Side-chain substitutions in a minibinder against gluconolactonase

The target is bacterial gluconolactonase: MFYDPVPRIQASVYARLPDELKWQGQDLNEWVAGQPQGNPPRSLLEGPSFGPDGLLYCVDVINGRILRVDARGEFEPLVQYDGWPNGLKFHRDGRIFIADYKHGIMQFDLERREVRPVLERYNIERFKGVNDLFFSQAGDLYFTDQGMTGWQDPTGRLFRLRPDGKLDCLLDCIPSPNGLVMDLDEHALYVAATRANAIWKVPLLRNGQVGKVGTFIQMSGGGGPDGLALDAKGGLCIAHVGLGAIWCMDPLGQPALRIQSPEGLHTTNLAFGGAAGRTLYITESSSASILRVELDVAGKPMYLPAPAAQAL

The starting minibinder is: PDMEQMLDVYQDMALEEARREGRSLEETEAEIRQFGQRMFGDAANDDFMDFFLRESGFERKYEERQARS

Predicted complex (target, then binder):
């Protein structure tokens, strides 16, 4: 380690997924009507994202559920479907898009409580296993195609879906691509390369092609980086699975703060929220918890409508 | 998370349930293998799952949790 030790703070538990929402059946009525004692409660929380209603949305990968957390920290199941939702983001017009490991890019219709495919293939080939997604302020949708890739087969991909439907494969050489976010100016992407234990910086040229890709942050230990979020000063916050940690970086990629889970070690993903946008919410999957911590910096604005009441 | 991270999360939950409910090592292992097969198909074959369970320390973790009971 070439850097000085950084301050360490501890997150607190905001919400816990109740056991009845960890049932793996297809129908919550089966849970009520006759669930045997031997059916173990399982879940895997991921994909936290704030909607235009100010509420936290997230997913449960292994149960195929999309969830919403109210202001009191209570979970509401919105839909369950045959899929493995892993990432969730809002489009500025209110549509909800899902990175689904099994299917690809899906759209969730909140009013109808239905999930439908948007994009399942690149040309004639199915995706390897779509992991996470991000909307630029220009309305481009970036997403990672992770599958079973790692250094033994570093063929993970980064895609861009433009508003007119054009799909570009920007990179095809990533060992386990995971979370992603753009820098403040949206001239580059940060991509978590989980099996490289690193964050790659992917410059985007004016012609829409990728510039020179390099390692921006080299990490060590744990299970590798998972979800990413950017703060309003351009600092990257990194979920480091296996260490129970979020690393907050300065804009130059130097470590500035470590946030520690009070629960399990599987800190998978994160999102900024709260009234001032300075609360960081964290999914911790092994305890089925949403954690939170107050920071002195807000998150980068996401692809959402401007708030109707603009008072700060 | 990637496949091994998802398996790791599932294993932790299954091991804690085994401690709470008194499930056997064999029942717990079978559950984890069934999960792997259901989610990942042939990528989670017997050879891979043998490797995963050994390298993640599954049996040691089971014994450690049972000792707390």
């Amino acid at each position: 380690m070439f850097y000085d030790p950084v301050p360490r703070i501890q997150a607190s538990v905001y919400a816990r997924l109740p056991d009845e929402l960890k049932w793996q059946g297809q129908d919550l009525n089966e849970w009520v009507a006759g669930q045997p004692q031997g059916n173990p409660p399982r879940s895997l929380l991921e994909g936290p994202s704030f909607g235009p209603d100010g509420l936290l949305y997230c997913v449960d990968v292994i149960n195929g559920r999309i969830l919403r957390v109210d202001a009191r920290g209570e979970f509401e199941p919105l839909v369950q479907y045959d899929g493995w939702p892993n990432g969730l983001k809002f489009h500025r017009d209110g549509r909800i898009f899902i990175a689904d490991y099994k299917h690809g890019i899906m759209q969730f219709d909140l009013e109808r409580r239905e999930v439908r495919p948007v994009l399942e293939r690149y040309n004639i080939e199915r995706f390897k296993g779509v992991n996470d997604l991000f909307f630029s302020q220009a309305g481009d949708l970036y997403f990672t195609d992770q599958g079973m890739t790692g250094w033994q087969d570093p063929t993970g991909r980064l895609f861009r879906l433009r508003p007119d439907g054009k799909l570009d494969c920007l990179l095809d050489c990533i060992p386990s691509p995971n979370g992603l976010v753009m820098d403040l100016d949206e001239h580059a992407l940060y991509v978590a390369a989980t099996r490289a234990n690193a964050i790659w910086k992917v410059p985007l040229l004016r012609n829409g092609q990728v510039g020179k890709v390099g390692t921006f942050i080299q990490m060590s230990g744990g299970g590798g980086p998972d979800g990413l979020a950017l703060d309003a000063k351009g600092g990257l916050c990194i979920a480091h699975v296996g260490l129970g940690a979020i690393w907050c970086m300065d804009p130059l990629g130097q470590p500035a703060l470590r946030i520690q889970s009070p629960e399990g070690l599987h800190t998978t993903n994160l999102a900024f929220g709260g009234a001032a946008g300075r609360t960081l919410y964290i999914t911790e999957s092994s305890s089925a918890s949403i954690l939170r911590v107050e920071l002195d910096v807000a998150g980068k604005p996401m692809y959402l409508p401007a708030p109707a009441a603009q008072a700060l | 998370p990637d496949m091994e991270q998802m398996l790791d999360v599932y294993q932790d939950m299954a091991l804690e349930e085994a401690r709470r409910e008194g499930r056997s090592l064999e029942e717990t292992e079978a559950e984890i293998r069934q999960f792997g097969q259901r989610m990942f198909g042939d990528a989670a074959n017997d050879d891979f799952m043998d490797f995963f369970l050994r390298e993640s320390g599954f049996e040691r973790k089971y014994e450690e949790r049972q000792a707390r009971s």

All structures here are computed rather than measured, and every verdict on binding is a prediction drawn from a modelled interface.

1. Against the starting design, our first template, the p.Met3Leu + p.Glu31Trp mutant loses on predicted affinity. In the template, binder Met3 rests against target Met148, and Glu31 in helix 2 forms a salt bridge with target Arg42. Tryptophan cannot supply that charge, a plausible cost, but the mutant has no reliable pose to check this against.

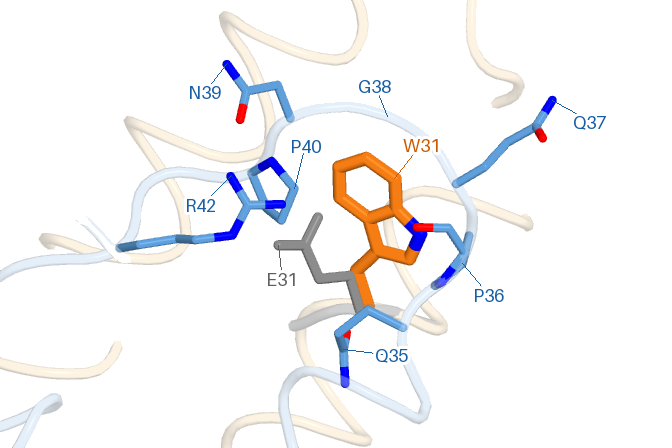
p.Glu31Trp near target Pro40 and Arg42, with the old side chain gray, the new one orange and target residues blue. Here and below, any dashes link polar atoms that lie close in one sampled model; the text follows the consensus of the predictions, so the two can differ.

2. Applied to the template, p.Met3Pro + p.Met13Gln yields a much tighter predicted binder. Pro3 keeps the contact with target Met148 and sits at the start of helix 1, where proline is usually tolerated. Met13 only packed against target Arg42, Ser43 and Ser286; Gln13 still touches the arginine and hydrogen-bonds to the target backbone at Ser43 and Ser285. An amide may suit this polar patch better, though neither substitution is tested alone. Elsewhere, a few packing contacts go, while binder Asp12 gains a hydrogen bond to target Ser286 and binder Phe48 reaches target Met148. This mutant becomes the template.

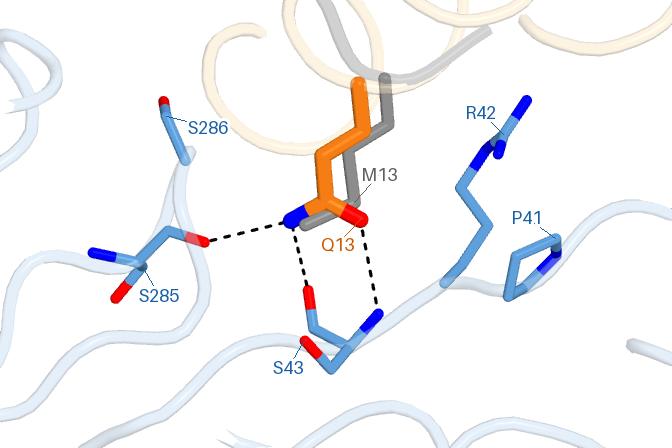
p.Met13Gln with target Arg42, Ser43, Ser285 and Ser286.

3. Within the binding region, p.Gln13Tyr + p.Arg38Gly is predicted to strongly disfavor binding. The mutant cannot be placed with confidence, so any explanation rests on the template. A tyrosine ring is unlikely to reproduce Gln13's hydrogen bonds, while glycine removes Arg38's salt bridge to target Glu30 and its packing against target Trp31, and may loosen helix 2.

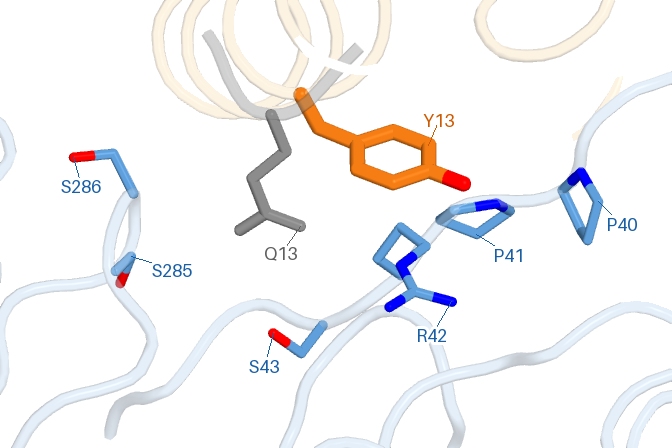
p.Gln13Tyr with target Arg42, Ser43 and Ser285.

4. For p.Asp2Glu + p.Arg38Phe versus the template, the predicted advantage goes to the template by a wide margin. Glu2, in the binder's N-terminal loop, preserves aspartate's hydrogen bond to target Ser176 and salt bridge to target Arg195, although its packing shifts away from target Gln146. Phe38 gives up target Glu30 and Trp31 and only grazes target Trp84. Binder Phe40 and Ala43 also lose target Tyr101 and Met148, respectively, so the damage may lie mostly around helix 2.

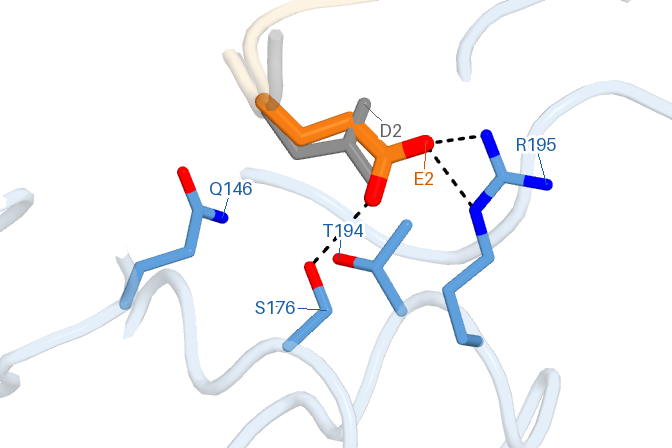
p.Asp2Glu with target Gln146, Ser176, Thr194 and Arg195.

5. Against the template, p.Glu31Met + p.Phe35Ile loses heavily on computed affinity. Both substitutions fall in helix 2, where Glu31 pairs with target Arg42 and Phe35 lies against target Trp31 and Ile62. No dependable pose emerges, but removing a charge and an aromatic face together could undermine this helix's grip.

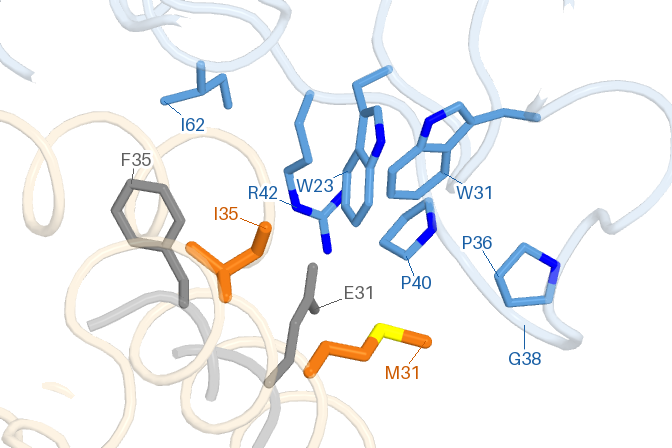
p.Glu31Met + p.Phe35Ile with target Trp31, Arg42 and Ile62.

6. Introducing p.Val9Tyr + p.Gln13Arg yields a far looser predicted binder. Val9, in helix 1, fits among target Leu44, His266 and Ser285, where tyrosine may be too large. Arg13 would replace the hydrogen-bonding amide with a positive charge beside target Arg42. Both explanations are inferences, since the mutant's placement is uncertain.

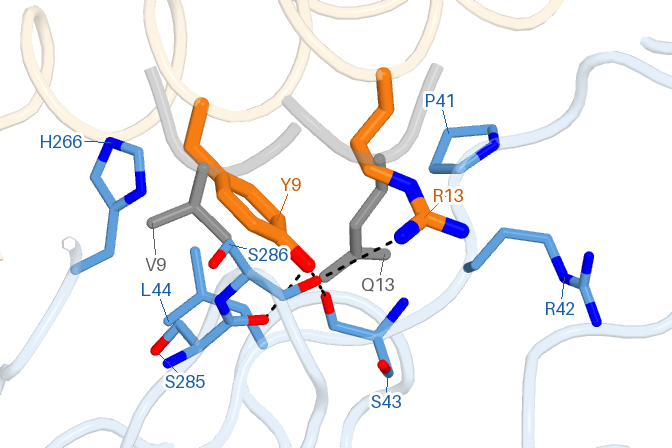
p.Val9Tyr + p.Gln13Arg with target Arg42, Leu44, His266 and Ser285.

7. In helix 2, p.Glu31Leu + p.Gln34Leu strongly disfavors modelled binding. Binder Gln34 only brushes target Gln35, so the more obvious loss is Glu31's salt bridge to target Arg42. There is no trustworthy mutant pose, but tryptophan, methionine and leucine at binder position 31 all accompany a decline, which suggests that the charge matters.

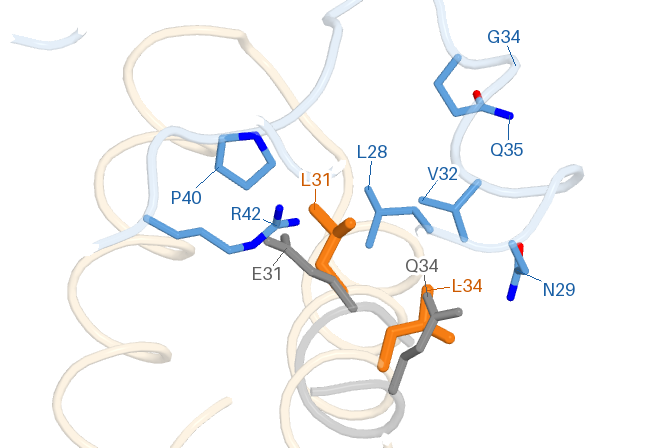
p.Glu31Leu + p.Gln34Leu with target Gln35 and Arg42.

8. Comparing p.Pro1Met + p.Val9Leu with the template, the expected binding advantage stays with the template. Met1 keeps proline's packing against target Leu44 and Thr268, and its backbone adds hydrogen bonds to target Glu46 and Asn86. Leu9 retains valine's partners and adds target Ser286. However, binder Asp2, Met6 and Asp8 lose target Gln146, Tyr101 and His266, respectively. Perhaps the longer side chains gain local contacts by nudging their neighbors out of place.

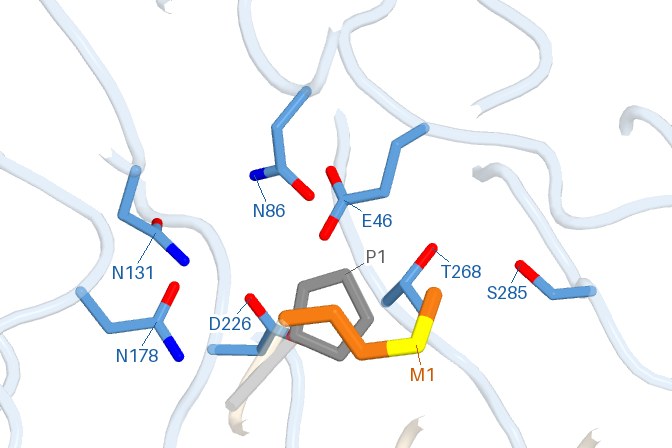
p.Pro1Met with target Glu46, Asn86, Asn131 and Thr268.

9. Set against the template, p.Glu17Lys + p.Met39Val loses by a large margin on predicted affinity. Glu17, in helix 1, forms another salt bridge to target Arg42, and lysine would turn that attraction into repulsion. Valine may also be too short to reach target Trp84 as Met39 does. The modelled complex is too uncertain to confirm either idea.

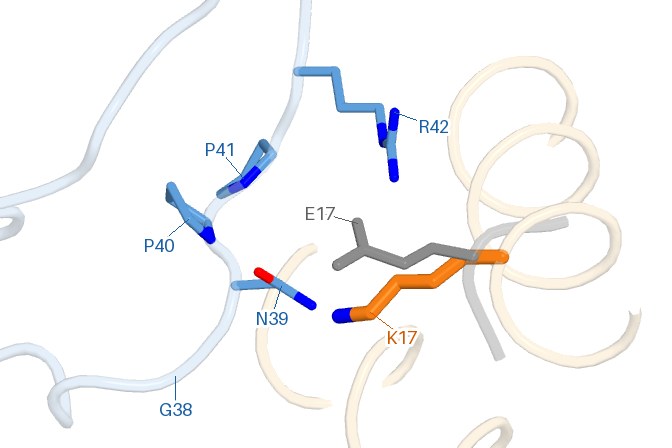
p.Glu17Lys with target Pro40, Pro41 and Arg42.

10. Applied to the template, p.Pro1Glu + p.Gln34His is expected to yield a much looser binder. Pro1 nestles against target Leu44, Glu46 and Thr268, with a backbone hydrogen bond to target Asn131. Glutamate would bring a negative charge next to target Glu46. That seems a likelier problem than changing the peripheral binder Gln34, although no convincing pose is available.

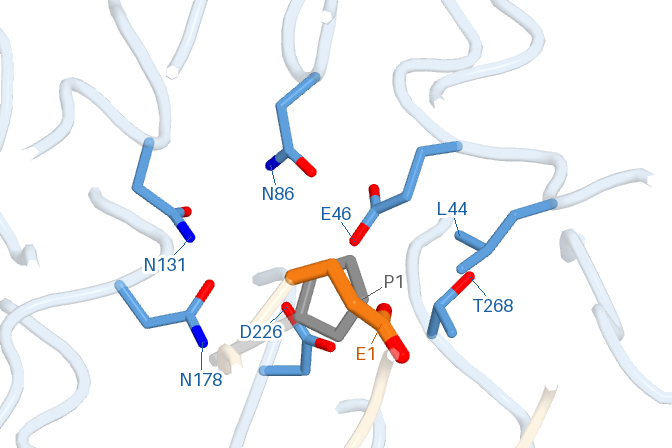
p.Pro1Glu with target Leu44, Glu46, Asp226 and Thr268.

11. Within helix 1, p.Gln5Asp + p.Asp8Asn favors predicted binding. Asp5 still touches target Val241, but loses glutamine's hydrogen bonds to the target backbone at Gly223 and Gly224 and sits near the like-charged target Asp226. Asn8 meets target His266 as Asp8 did. Binder Pro1 loses its hydrogen bond to target Asn131, and binder Asp2 its contact with target Gln146. These contacts do not explain the gain. Both substitutions pass into the new template.

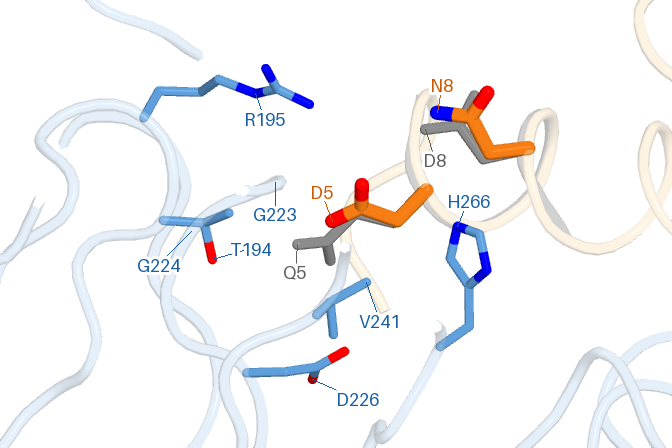
p.Gln5Asp + p.Asp8Asn with target Arg195, Asp226, Val241 and His266.

12. With p.Gln13Ser + p.Ala43Val versus the template, a large computed advantage goes to the template. Ser13 only skims target Arg42 and Ser286, apparently too short to make glutamine's backbone hydrogen bonds. Val43, in the loop after helix 2, makes less contact with target Met148 than alanine did, and binder Asp12 lets go of target Ser286. Polarity alone may be insufficient at binder position 13.

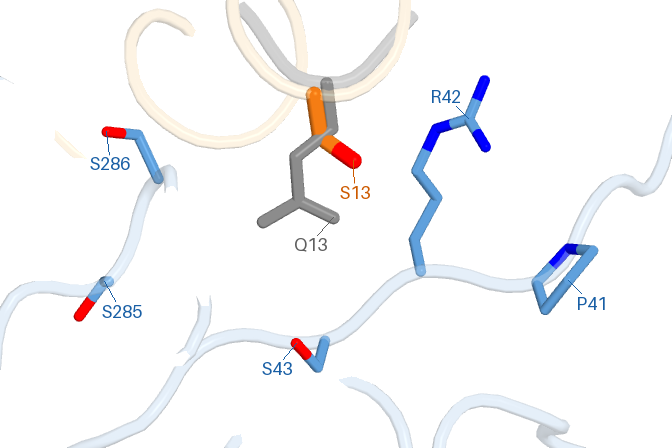
p.Gln13Ser with target Arg42, Ser43, Ser285 and Ser286.

13. Relative to the template, p.Pro1Gln + p.Met39Ala loses badly on modelled affinity. A flexible polar side chain replaces the compact ring against target Leu44, Glu46 and Thr268, and alanine removes most of the side chain that meets target Trp84. Either could be responsible, and the mutant's binding mode remains unresolved.

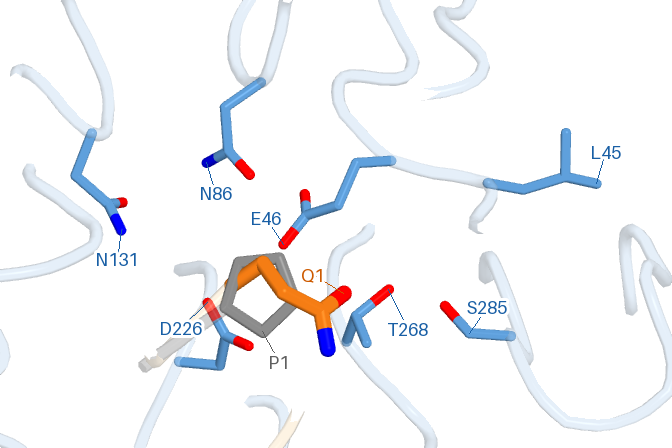
p.Pro1Gln with target Glu46, Asn131 and Thr268.

14. Making p.Val9Ile + p.Asp12Thr yields a tighter predicted binder. Ile9 keeps target Leu44, His266 and Ser285 and adds target Ser286. Thr12 still packs against that serine, without aspartate's hydrogen bonds to it and to target His266. Binder Asn8 also loses target His266, and binder Gln13 its bond to target Ser285. Better packing may outweigh these losses. Leucine reached the same partners in mutant 8, however, so the difference could lie in isoleucine's valine-like branching or in the accompanying substitutions. This mutant becomes the template.

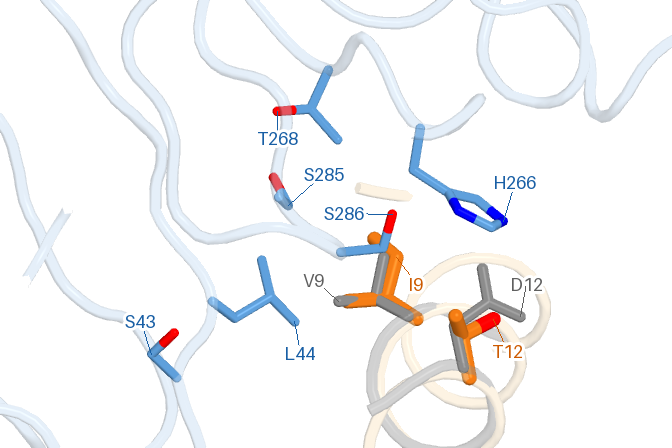
p.Val9Ile + p.Asp12Thr with target Leu44, His266, Ser285 and Ser286.

15. In helix 1, p.Ile9Trp + p.Ala14Trp is computed to strongly disfavor binding. Ile9 is already surrounded by target Leu44, His266, Ser285 and Ser286, while Ala14 just reaches target Arg42. No credible pose results; crowding by the indole rings is a reasonable guess, consistent with the earlier tyrosine at binder position 9.

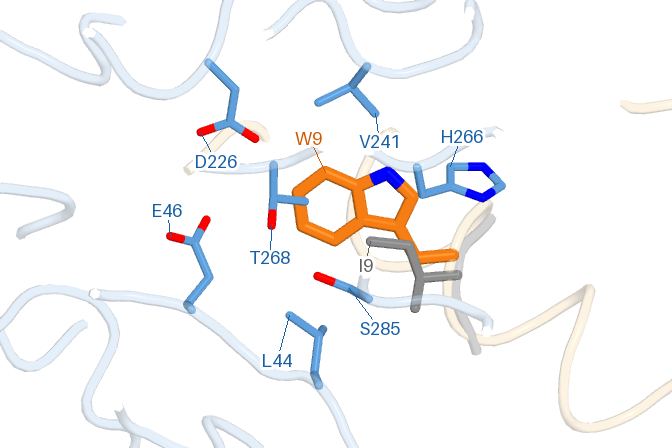
p.Ile9Trp laid onto the template's pose, with target Leu44, His266 and Ser285.

The best design overall is mutant 14, predicted to bind far better than the start. It carries p.Met3Pro + p.Gln5Asp + p.Asp8Asn + p.Val9Ile + p.Asp12Thr + p.Met13Gln.

Its sequence is: PDPEDMLNIYQTQALEEARREGRSLEETEAEIRQFGQRMFGDAANDDFMDFFLRESGFERKYEERQARS

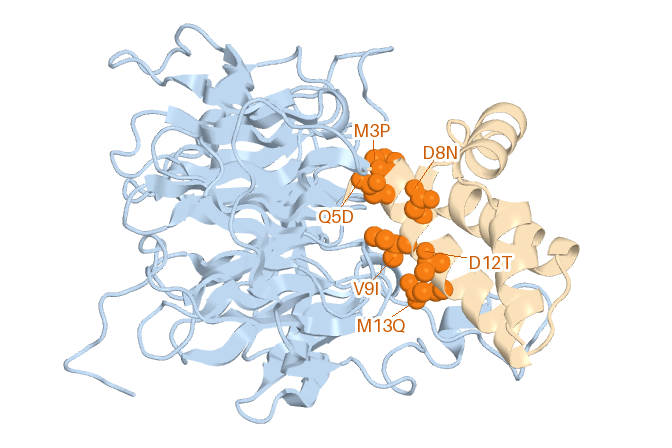
The whole final complex, with the target pale blue, the binder pale orange and side chains that differ from the start as orange spheres.

So what does this target want? Because the substitutions come in pairs, preferences at single positions are inferred. At the binder's N-terminus, the predictions favor compact Pro1 against target Leu44, Glu46 and Thr268, Pro3 against target Tyr101 and Met148, and acidic residues at 2, 4 and 5, all paired with target Arg195 in the final model. Along helix 1, they favor neutral polar residues at 8 and 12, a modest beta-branched hydrophobe at 9, and glutamine at 13 to reach the backbone of target Ser43.

In helix 2, they favor keeping Glu31 for target Arg42, aromatic Phe35 for target Ile62, and the long side chains of Arg38 and Met39 for target Trp31 and Trp84. They argue against bulky aromatics at binder position 9, positive charges facing target Arg42, replacing Pro1 or Gln13, and trimming the contact residues of helix 2.